# Reading the interface between a minibinder and a bacterial ATPase P

The starting design is a 67-residue minibinder with a β-sheet and a helix, docked along an exposed strand of its target, a bacterial ATPase P (possibly just one domain of it).

Target sequence: MICIDIPGREELRIDRLALDFNGTIAADGVLAEGVAERIALLSDLVDVIVLTADTYGSASAACEGLPLRLLTFPSDSAGLSKEEIVRSLGGGVCCVGNGYNDIGMFDLAALRIAVLGEEGTCAALLGHADVLVPGPCEALDLLLRPSRLRATLRA

Starting design: MDEIVVDEGNFRVEYRRFEDDRYFEIEYYNSKGEKRILRVVFSSDDSLERAKDIVRIIADKLVAEFS

Structure prediction before any mutation:
């Protein structure tokens, strides 16, 4: 669990990290450089969950051996599936995503981080986000570096 | 210390530094008239002028989506 005291806000408690795969932590089925290392570090602090349709098995291959849970769902119901998964997780969830189908899970999250992905970022999602970062490593670094997160969220 | 980068009717952007990072706050009003804040974070390795250009594009997209 990650706990952050933020002046002017209630303490932020993160038990779980929900990561969208394609367009967020990966491009063309390949994890962005530095993501695997950061997931390994974060797994000592929170439960790391990767959410994907994984139609071609590329997420399974990319995440093999990493300390995470890979949860899959049908591609034609991605938004509803992500929302239901996050609702079932319990505790404080940090969600990281980039797409329209991430809005439902963002609305349930304790912390909502949108990523400027190579595939782009949905403008509608930005209205549901707390923070926008230029890449997935920057998103994970916010959780690994409490002073950065505190500075980002300070009123 | 905050610097006002953009102040337009439908949104306002403020800039601040913390350590090696550049923080922008985009304040805007959604379709229900509720004030929202999106925080955008870049490293100091990014050019400030490039970061400002990107943030302006993001703010314009937020307004177009929600106004």
């Amino acid at each position: 669990m990650i706990c952050i005291d933020i002046p002017g806000r209630e303490e932020l408690r993160i038990d779980r990290l929900a990561l969208d795969f394609n367009g967020t932590i990966a491009a063309d089925g390949v994890l962005a450089e530095g993501v695997a290392e950061r997931i390994a570090l974060l797994s000592d602090l929170v439960d790391v969950i990767v959410l994907t349709a994984d139609t071609y098995g590329s997420a399974s291959a990319a995440c093999e051996g990493l300390p995470l849970r890979l949860l899959t769902f049908p591609s034609d119901s991605a938004g509803l599936s992500k929302e239901e998964i996050v609702r079932s997780l319990g505790g404080g969830v940090c969600c990281v995503g980039n797409g329209y189908n991430d809005i439902g899970m963002f609305d349930l999250a304790a912390l909502r981080i949108a990523v400027l992905g190579e595939e782009g970022t949905c403008a509608a999602l930005l209205g549901h986000a707390d923070v926008l970062v230029p890449g997935p490593c920057e998103a994970l670094d916010l959780l690994l570096r409490p002073s950065r997160l505190r500075a980002t969220l300070r009123a | 210390m905050d610097e006002i980068v953009v102040d337009e009717g439908n949104f306002r952007v403020e800039y601040r530094r913390f350590e090696d990072d550049r923080y922008f706050e985009i304040e805007y009003y959604n379709s229900k008239g509720e004030k929202r804040i999106l925080r955008v974070v870049f490293s100091s390795d990014d050019s400030l002028e490039r970061a400002k250009d990107i943030v302006r594009i993001i703010a314009d997209k937020l307004v177009a989506e929600f106004s």

The binder's fourth strand pairs with the target, R39 and V41 making backbone hydrogen bonds to the target's D130 and L132. On one side of this seam, the binder's helix lies against the target's A123 to G127. On the other, strands 2 and 3 meet the target's tail, from R145 to R154.

Every structure here is predicted, and every verdict on binding comes from scoring those models, with nothing measured. Each trial mutates the parent sequence, meaning the best design so far, and is compared with it.

## Strand 4 and its neighbors

What does L38F+V41A do? The binder's L38 rests against the target's L126, A129, V131 and L132, while V41 pairs with L132 and touches T152. The variant is expected to be a much weaker binder, and it has no reliable pose. The ring may crowd the site, or alanine may leave a gap, but the two cannot be separated.

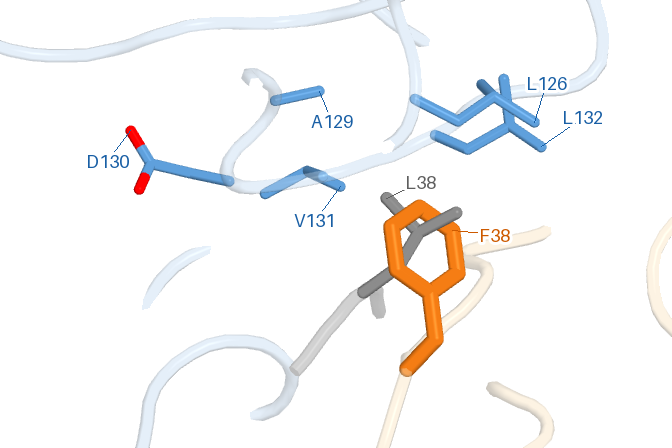
L38F, with the old side chain in gray, the new one in orange and the target's L126 and A129 to L132 in blue. Only one of the repeated predictions is pictured each time, with dashes for its possible hydrogen bonds; the text follows the consensus of the predictions, so the two can differ.

How about Y23L+L38Y? Along with the same leucine, this replaces Y23, which touches the target's A151 and T152 and hydrogen-bonds to the backbone of R148. The pair is predicted to impair binding severely. The model cannot place the binder with confidence, so a poor fit for the ring at 38 is only a guess.

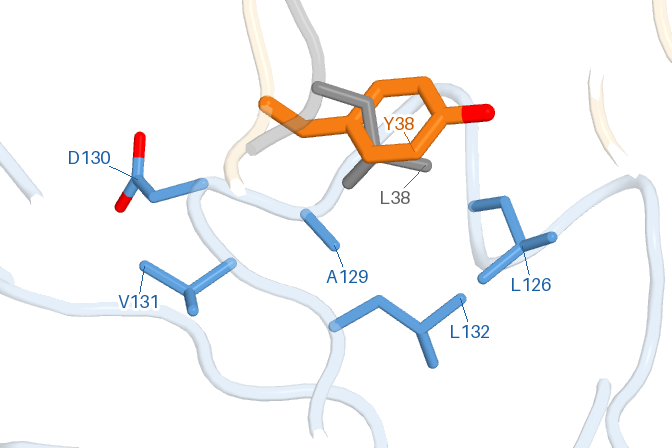
L38Y laid onto the parent's pose, near the target's L126 and A129 to L132.

Does L38A+E65R fare differently? It shrinks that leucine and reverses the charge of E65, which lies on the target's A123 and A124. This too is a far poorer predicted binder, with no dependable pose. Alanine may underfill the nonpolar patch, though the arginine could share the blame. The starting design remains the parent.

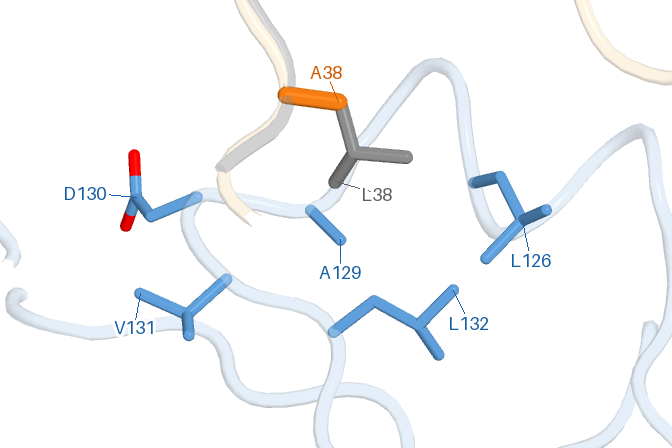
L38A laid onto the parent's pose, beside the target's L126 and A129 to L132.

## The two flanks of the seam

What happens with D21L, which replaces a strand 3 aspartate that forms a salt bridge with the target's R148? It is predicted to improve binding greatly, and is carried forward. The leucine lies against R148, while the binder's D20 takes up salt bridges with the target's R145 and R148. An arginine has a long nonpolar stem, so the binder may gain by covering it and leaving the charge to a neighbor.

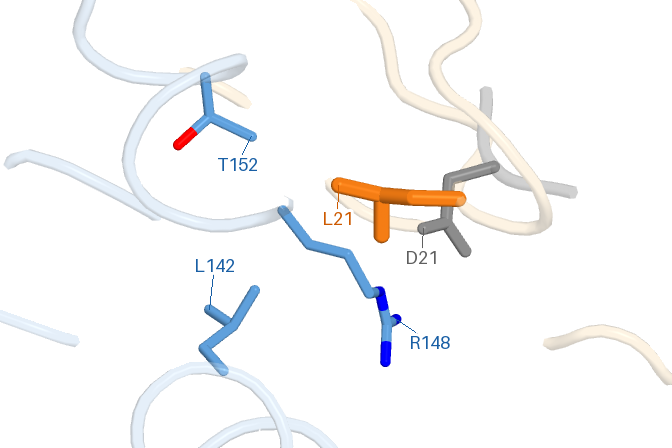
D21L among the target's L142, R148 and T152.

What comes of S43Y+E65G? The binder's S43 touches the target's P134, and E65 now touches just A123. Together the mutations are predicted to be harmless but no help, so the parent stands. The tyrosine keeps P134, reaches the target's E138 and hydrogen-bonds to R148, while the glycine loses contact. A gain and a loss may be cancelling.

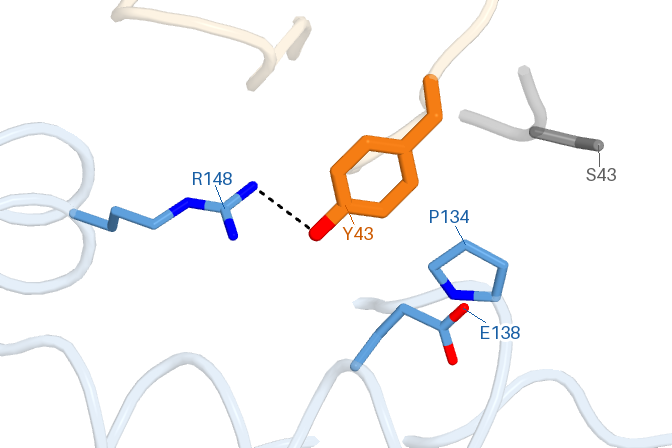
S43Y with the target's P134, E138 and R148, the old binder laid onto the new pose.

And E65Q, at that same helix position against the target's A123? This is expected to be a stronger binder, and it becomes the parent. The glutamine hydrogen-bonds to the backbone of the target's A123 and A124. The likely reason is that an amide can donate hydrogen bonds to backbone carbonyls, which a charged glutamate cannot.

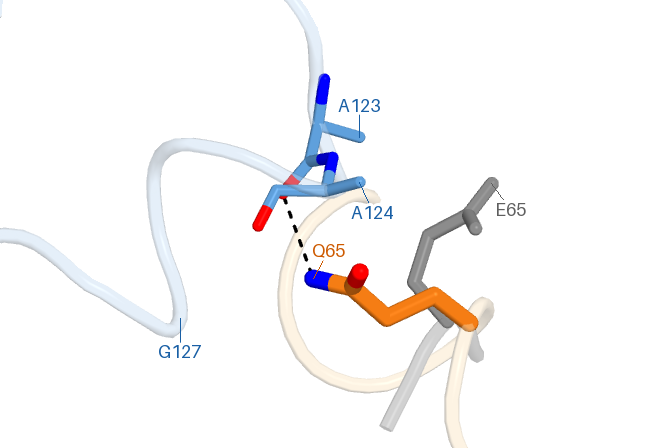
E65Q next to the target's A123, A124 and G127.

## Strands 4 and 2

Can L38M stand in for the leucine, which in this parent touches the target's L126, A129 and V131? The mutation is predicted to be very harmful, and leaves no trustworthy pose. Methionine is nonpolar and close in size, and it is the only change, which suggests that the site depends on leucine's branched shape.

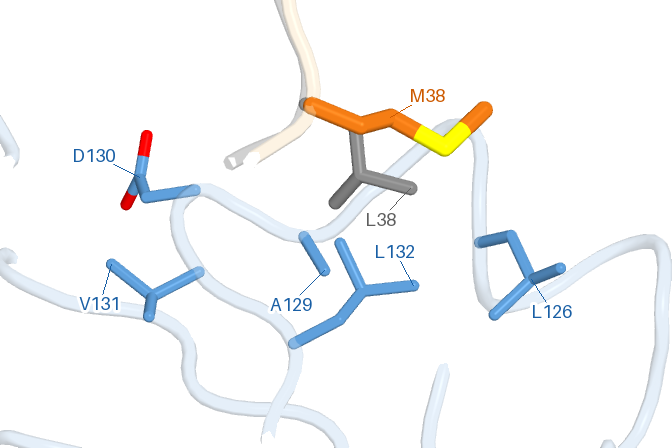
L38M by the target's L126 and A129 to L132.

What about F18L, on strand 2, where the ring spans the target's S147, R148 and A151? The result is a poorer predicted binder. Of those partners leucine keeps only A151, so it probably gives up surface without offering anything in exchange.

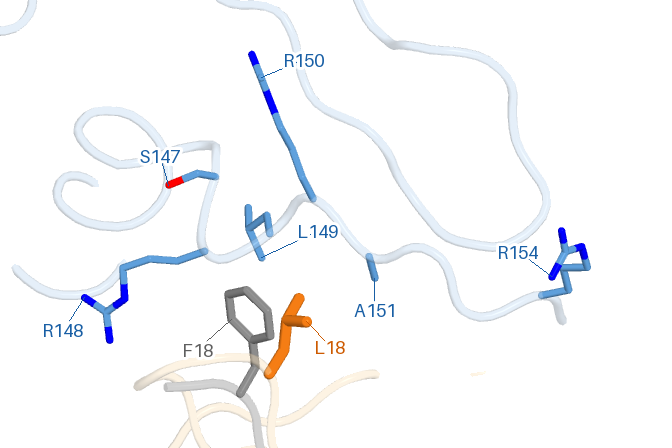
F18L facing the target's S147 to A151 and R154.

Does F42Y matter, given that the phenylalanine only grazes the target's P134? Predicted binding is essentially unchanged, and the mutation is not kept. Tyrosine grazes the same proline, and its hydroxyl seems to find no partner on the target.

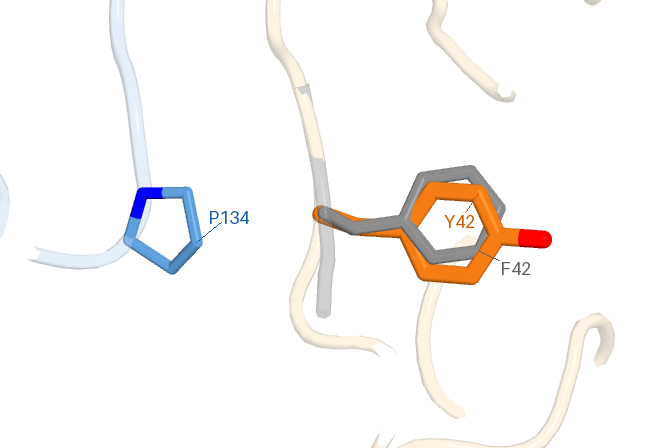
F42Y near the target's P134.

How does L38I+I58Y play out? The binder's L38 sits on the target's L126, A129 and V131, and I58 in the helix touches L132. The pair is expected to make a much weaker binder. The pose shifts: I38 touches L132 instead, Y58 lies on L126 and L132, and the binder's R39 loses its backbone pairing with the target's D130. Either isoleucine's different branching or tyrosine's bulk could be disturbing the seam.

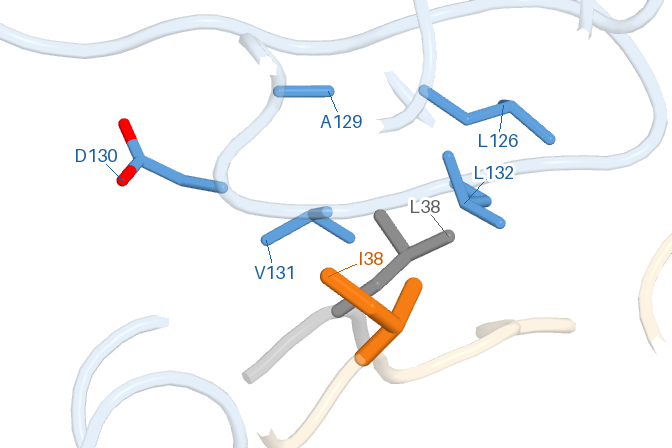
L38I with the target's L126 and A129 to L132.

## Strand 3 and the target's tail

What is the effect of Y23I? In this parent the tyrosine hydrogen-bonds to the backbone of the target's A151 and touches T152. The mutation is predicted to be helpful and joins the parent sequence. Isoleucine nestles against both residues, the binder's R16 gains hydrogen bonds to their backbone, and its D2 pairs with the target's R154. A compact nonpolar side chain may let the tail settle closer.

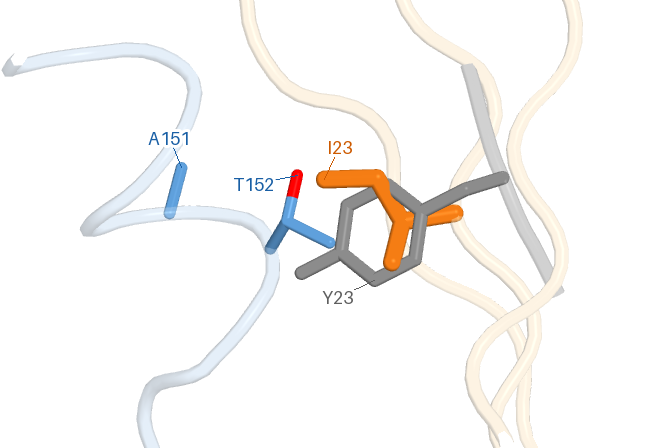
Y23I against the target's A151 and T152.

Where does I23T+R36N lead? It swaps out that isoleucine along with R36, which sits near the like-charged R112 of the target. The combination is predicted to impair binding. Threonine only brushes the target's T152, asparagine hardly reaches G127, and the binder's Y28 loses its hydrogen bond to the G127 backbone. Lost packing at 23 is a plausible cause, though neither mutation is tested alone.

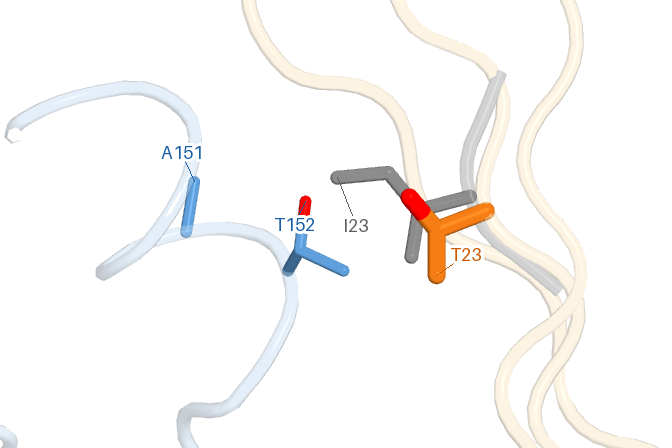
I23T beside the target's A151 and T152.

What does D20N+I58L change? The binder's D20 has a salt bridge with the target's R148, and I58 touches L132. The variant is expected to bind about as well as the parent, which stays. Asparagine hydrogen-bonds to R148 and leucine still meets L132, so each appears to do much the same job as before.

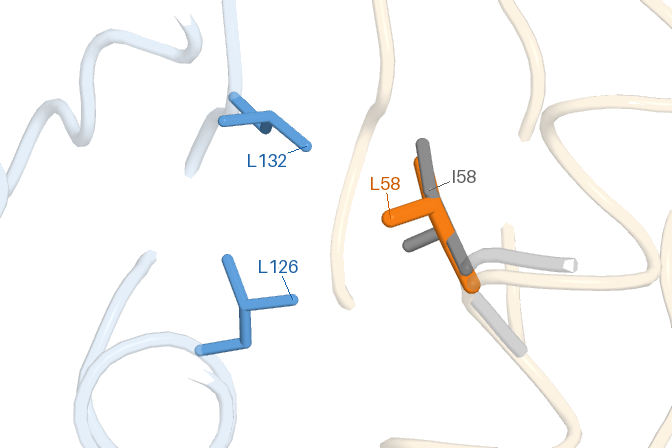
I58L with the target's L126 and L132.

How does L21R fare, replacing the leucine that lies on the target's R148? It is predicted to be harmless, though it is not adopted. The new arginine still leans on R148 despite their shared charge. Position 21 therefore seems to need a side chain with enough hydrocarbon to pack, which leucine and arginine have and aspartate lacks.

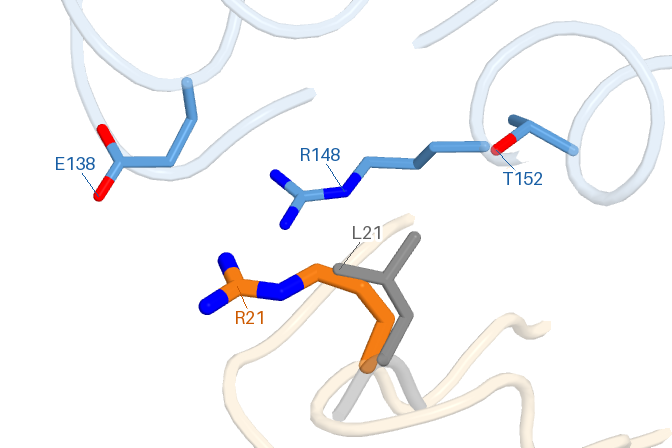
L21R among the target's E138, R148 and T152.

## The paired strand

What follows from D20N+L38A? The aspartate pairs with the target's R148, and the leucine covers L126, A129 and V131. This is a far poorer predicted binder. N20 again hydrogen-bonds to R148, but A38 leaves the patch and only skims the target's L132. Since D20N was tolerated alongside I58L, the emptied space at 38 is the likely cause.

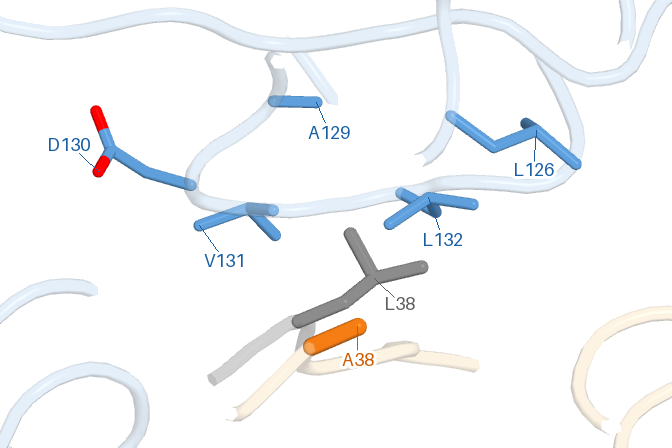
L38A near the target's L126 and A129 to L132.

And R39D+V40L? Besides its strand pairing, R39 hydrogen-bonds to the backbone of the target's T152, L153 and R154 and packs against the first two, although it lies near the target's positive R9. V40 touches L132. The variant is expected to be a weaker binder. The pairing survives and L40 still meets L132, but aspartate loses the hydrogen bonds to the tail. Those may be worth more than relief from charge repulsion, though V40L could also contribute.

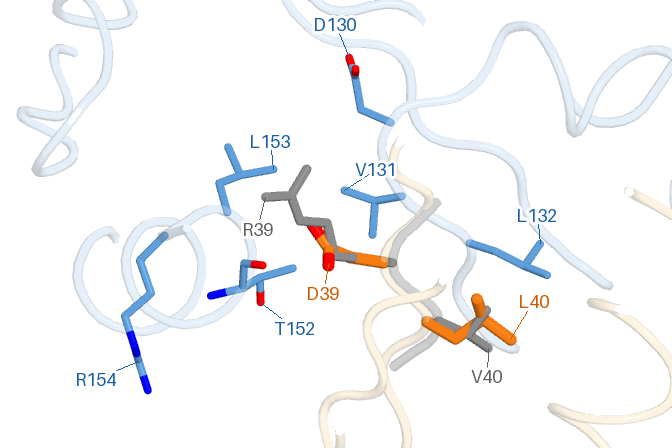
R39D+V40L with the target's D130 to L132 and T152 to R154.

## The rim of the interface

What does F18E+D60A bring? The binder's F18 lies across the target's S147, R148 and A151, while D60 makes no lasting contact. The pair is predicted to improve binding, and both mutations enter the parent. E18 keeps A151 and forms a salt bridge with the target's R154, and the binder's E19 now hydrogen-bonds to S147 and R148, although D2 and D20 lose their salt bridges. Unlike leucine, glutamate may repay the loss of the ring with a charge pair. A60 stays off the target, but an indirect effect cannot be excluded.

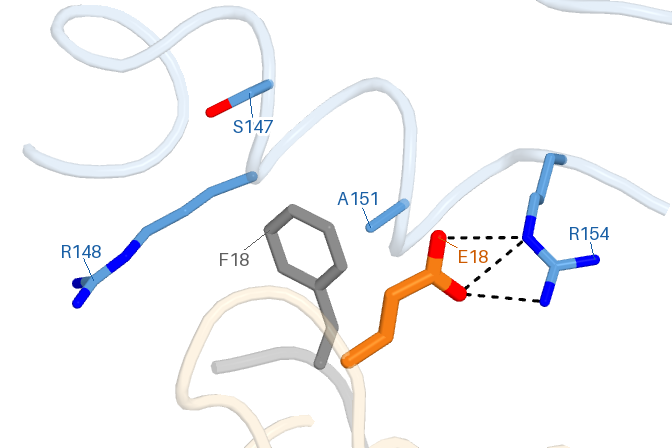
F18E facing the target's S147, R148, A151 and R154.

Does D20G+K32R make a difference? D20 now only grazes the target's R148, and the binder's K32 is away from the interface. Predicted binding stays about level, and the parent is retained. Neither new residue holds a contact, so there was probably little to lose in these loops.

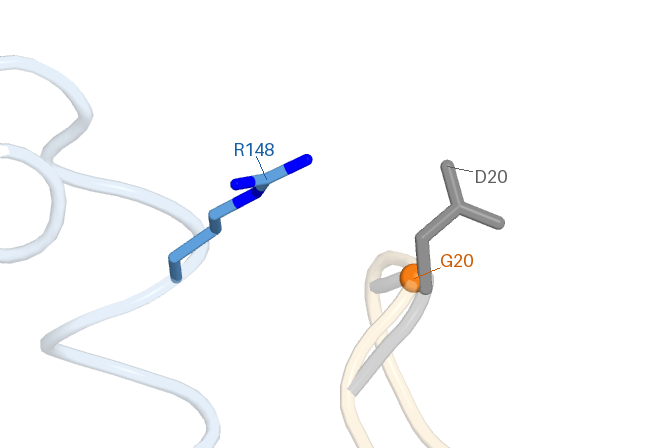
D20G near the target's R148.

What of I37M+I54R? The binder's I37 just brushes the target's A129 and D130, and I54 does the same at L116. The mutations are predicted to be neutral and are not kept. Both replacements make the same faint contacts, suggesting that these positions matter little to the interface.

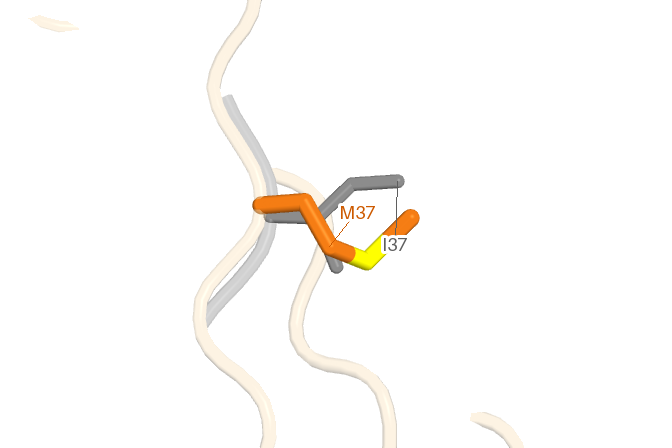
I37M, with no target residue close enough to be drawn.

## The whole interface

The best design carries F18E+D21L+Y23I+D60A+E65Q. It has a confidently modelled interface and is expected to be a much stronger binder than the starting design.

Final sequence: MDEIVVDEGNFRVEYRREEDLRIFEIEYYNSKGEKRILRVVFSSDDSLERAKDIVRIIAAKLVAQFS

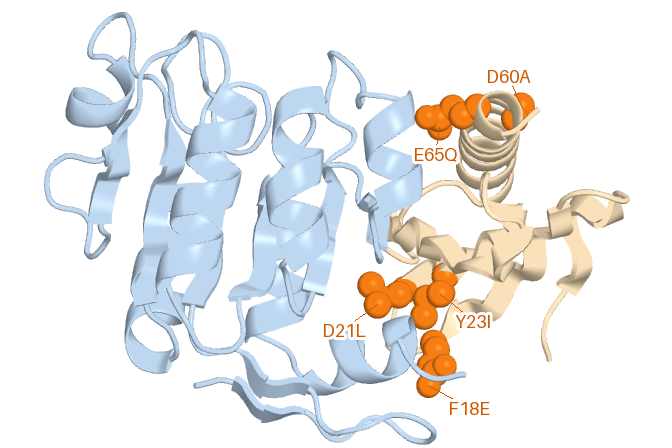
The final complex, with the target in pale blue, the binder in pale orange and the side chains that differ from the start as orange spheres.

The predictions favor a binder whose R39 and V41 pair with the target's strand at D130 and L132, with leucine at 38 on the patch formed by the target's L126, A129 and V131. Nonpolar residues at binder positions 40, 58 and 62 cover the target's L132 and L126, and glutamine at 65 bonds to the backbone of A123 and A124.

Along the target's tail, they favor a side chain at 21 that can pack on R148, a compact nonpolar one at 23 for A151 and T152, and arginine at 39 to hold the backbone. Glutamate at 18, seen only together with D60A, appears to suit the target's R154. Binder positions 20, 32, 37, 42 and 54 tolerate the changes tried.

Above all, the models argue against replacing L38, since every variant that does so is a far poorer predicted binder. They also disfavor aspartate at 21 and leucine at 18 and, less certainly, threonine at 23 and aspartate at 39.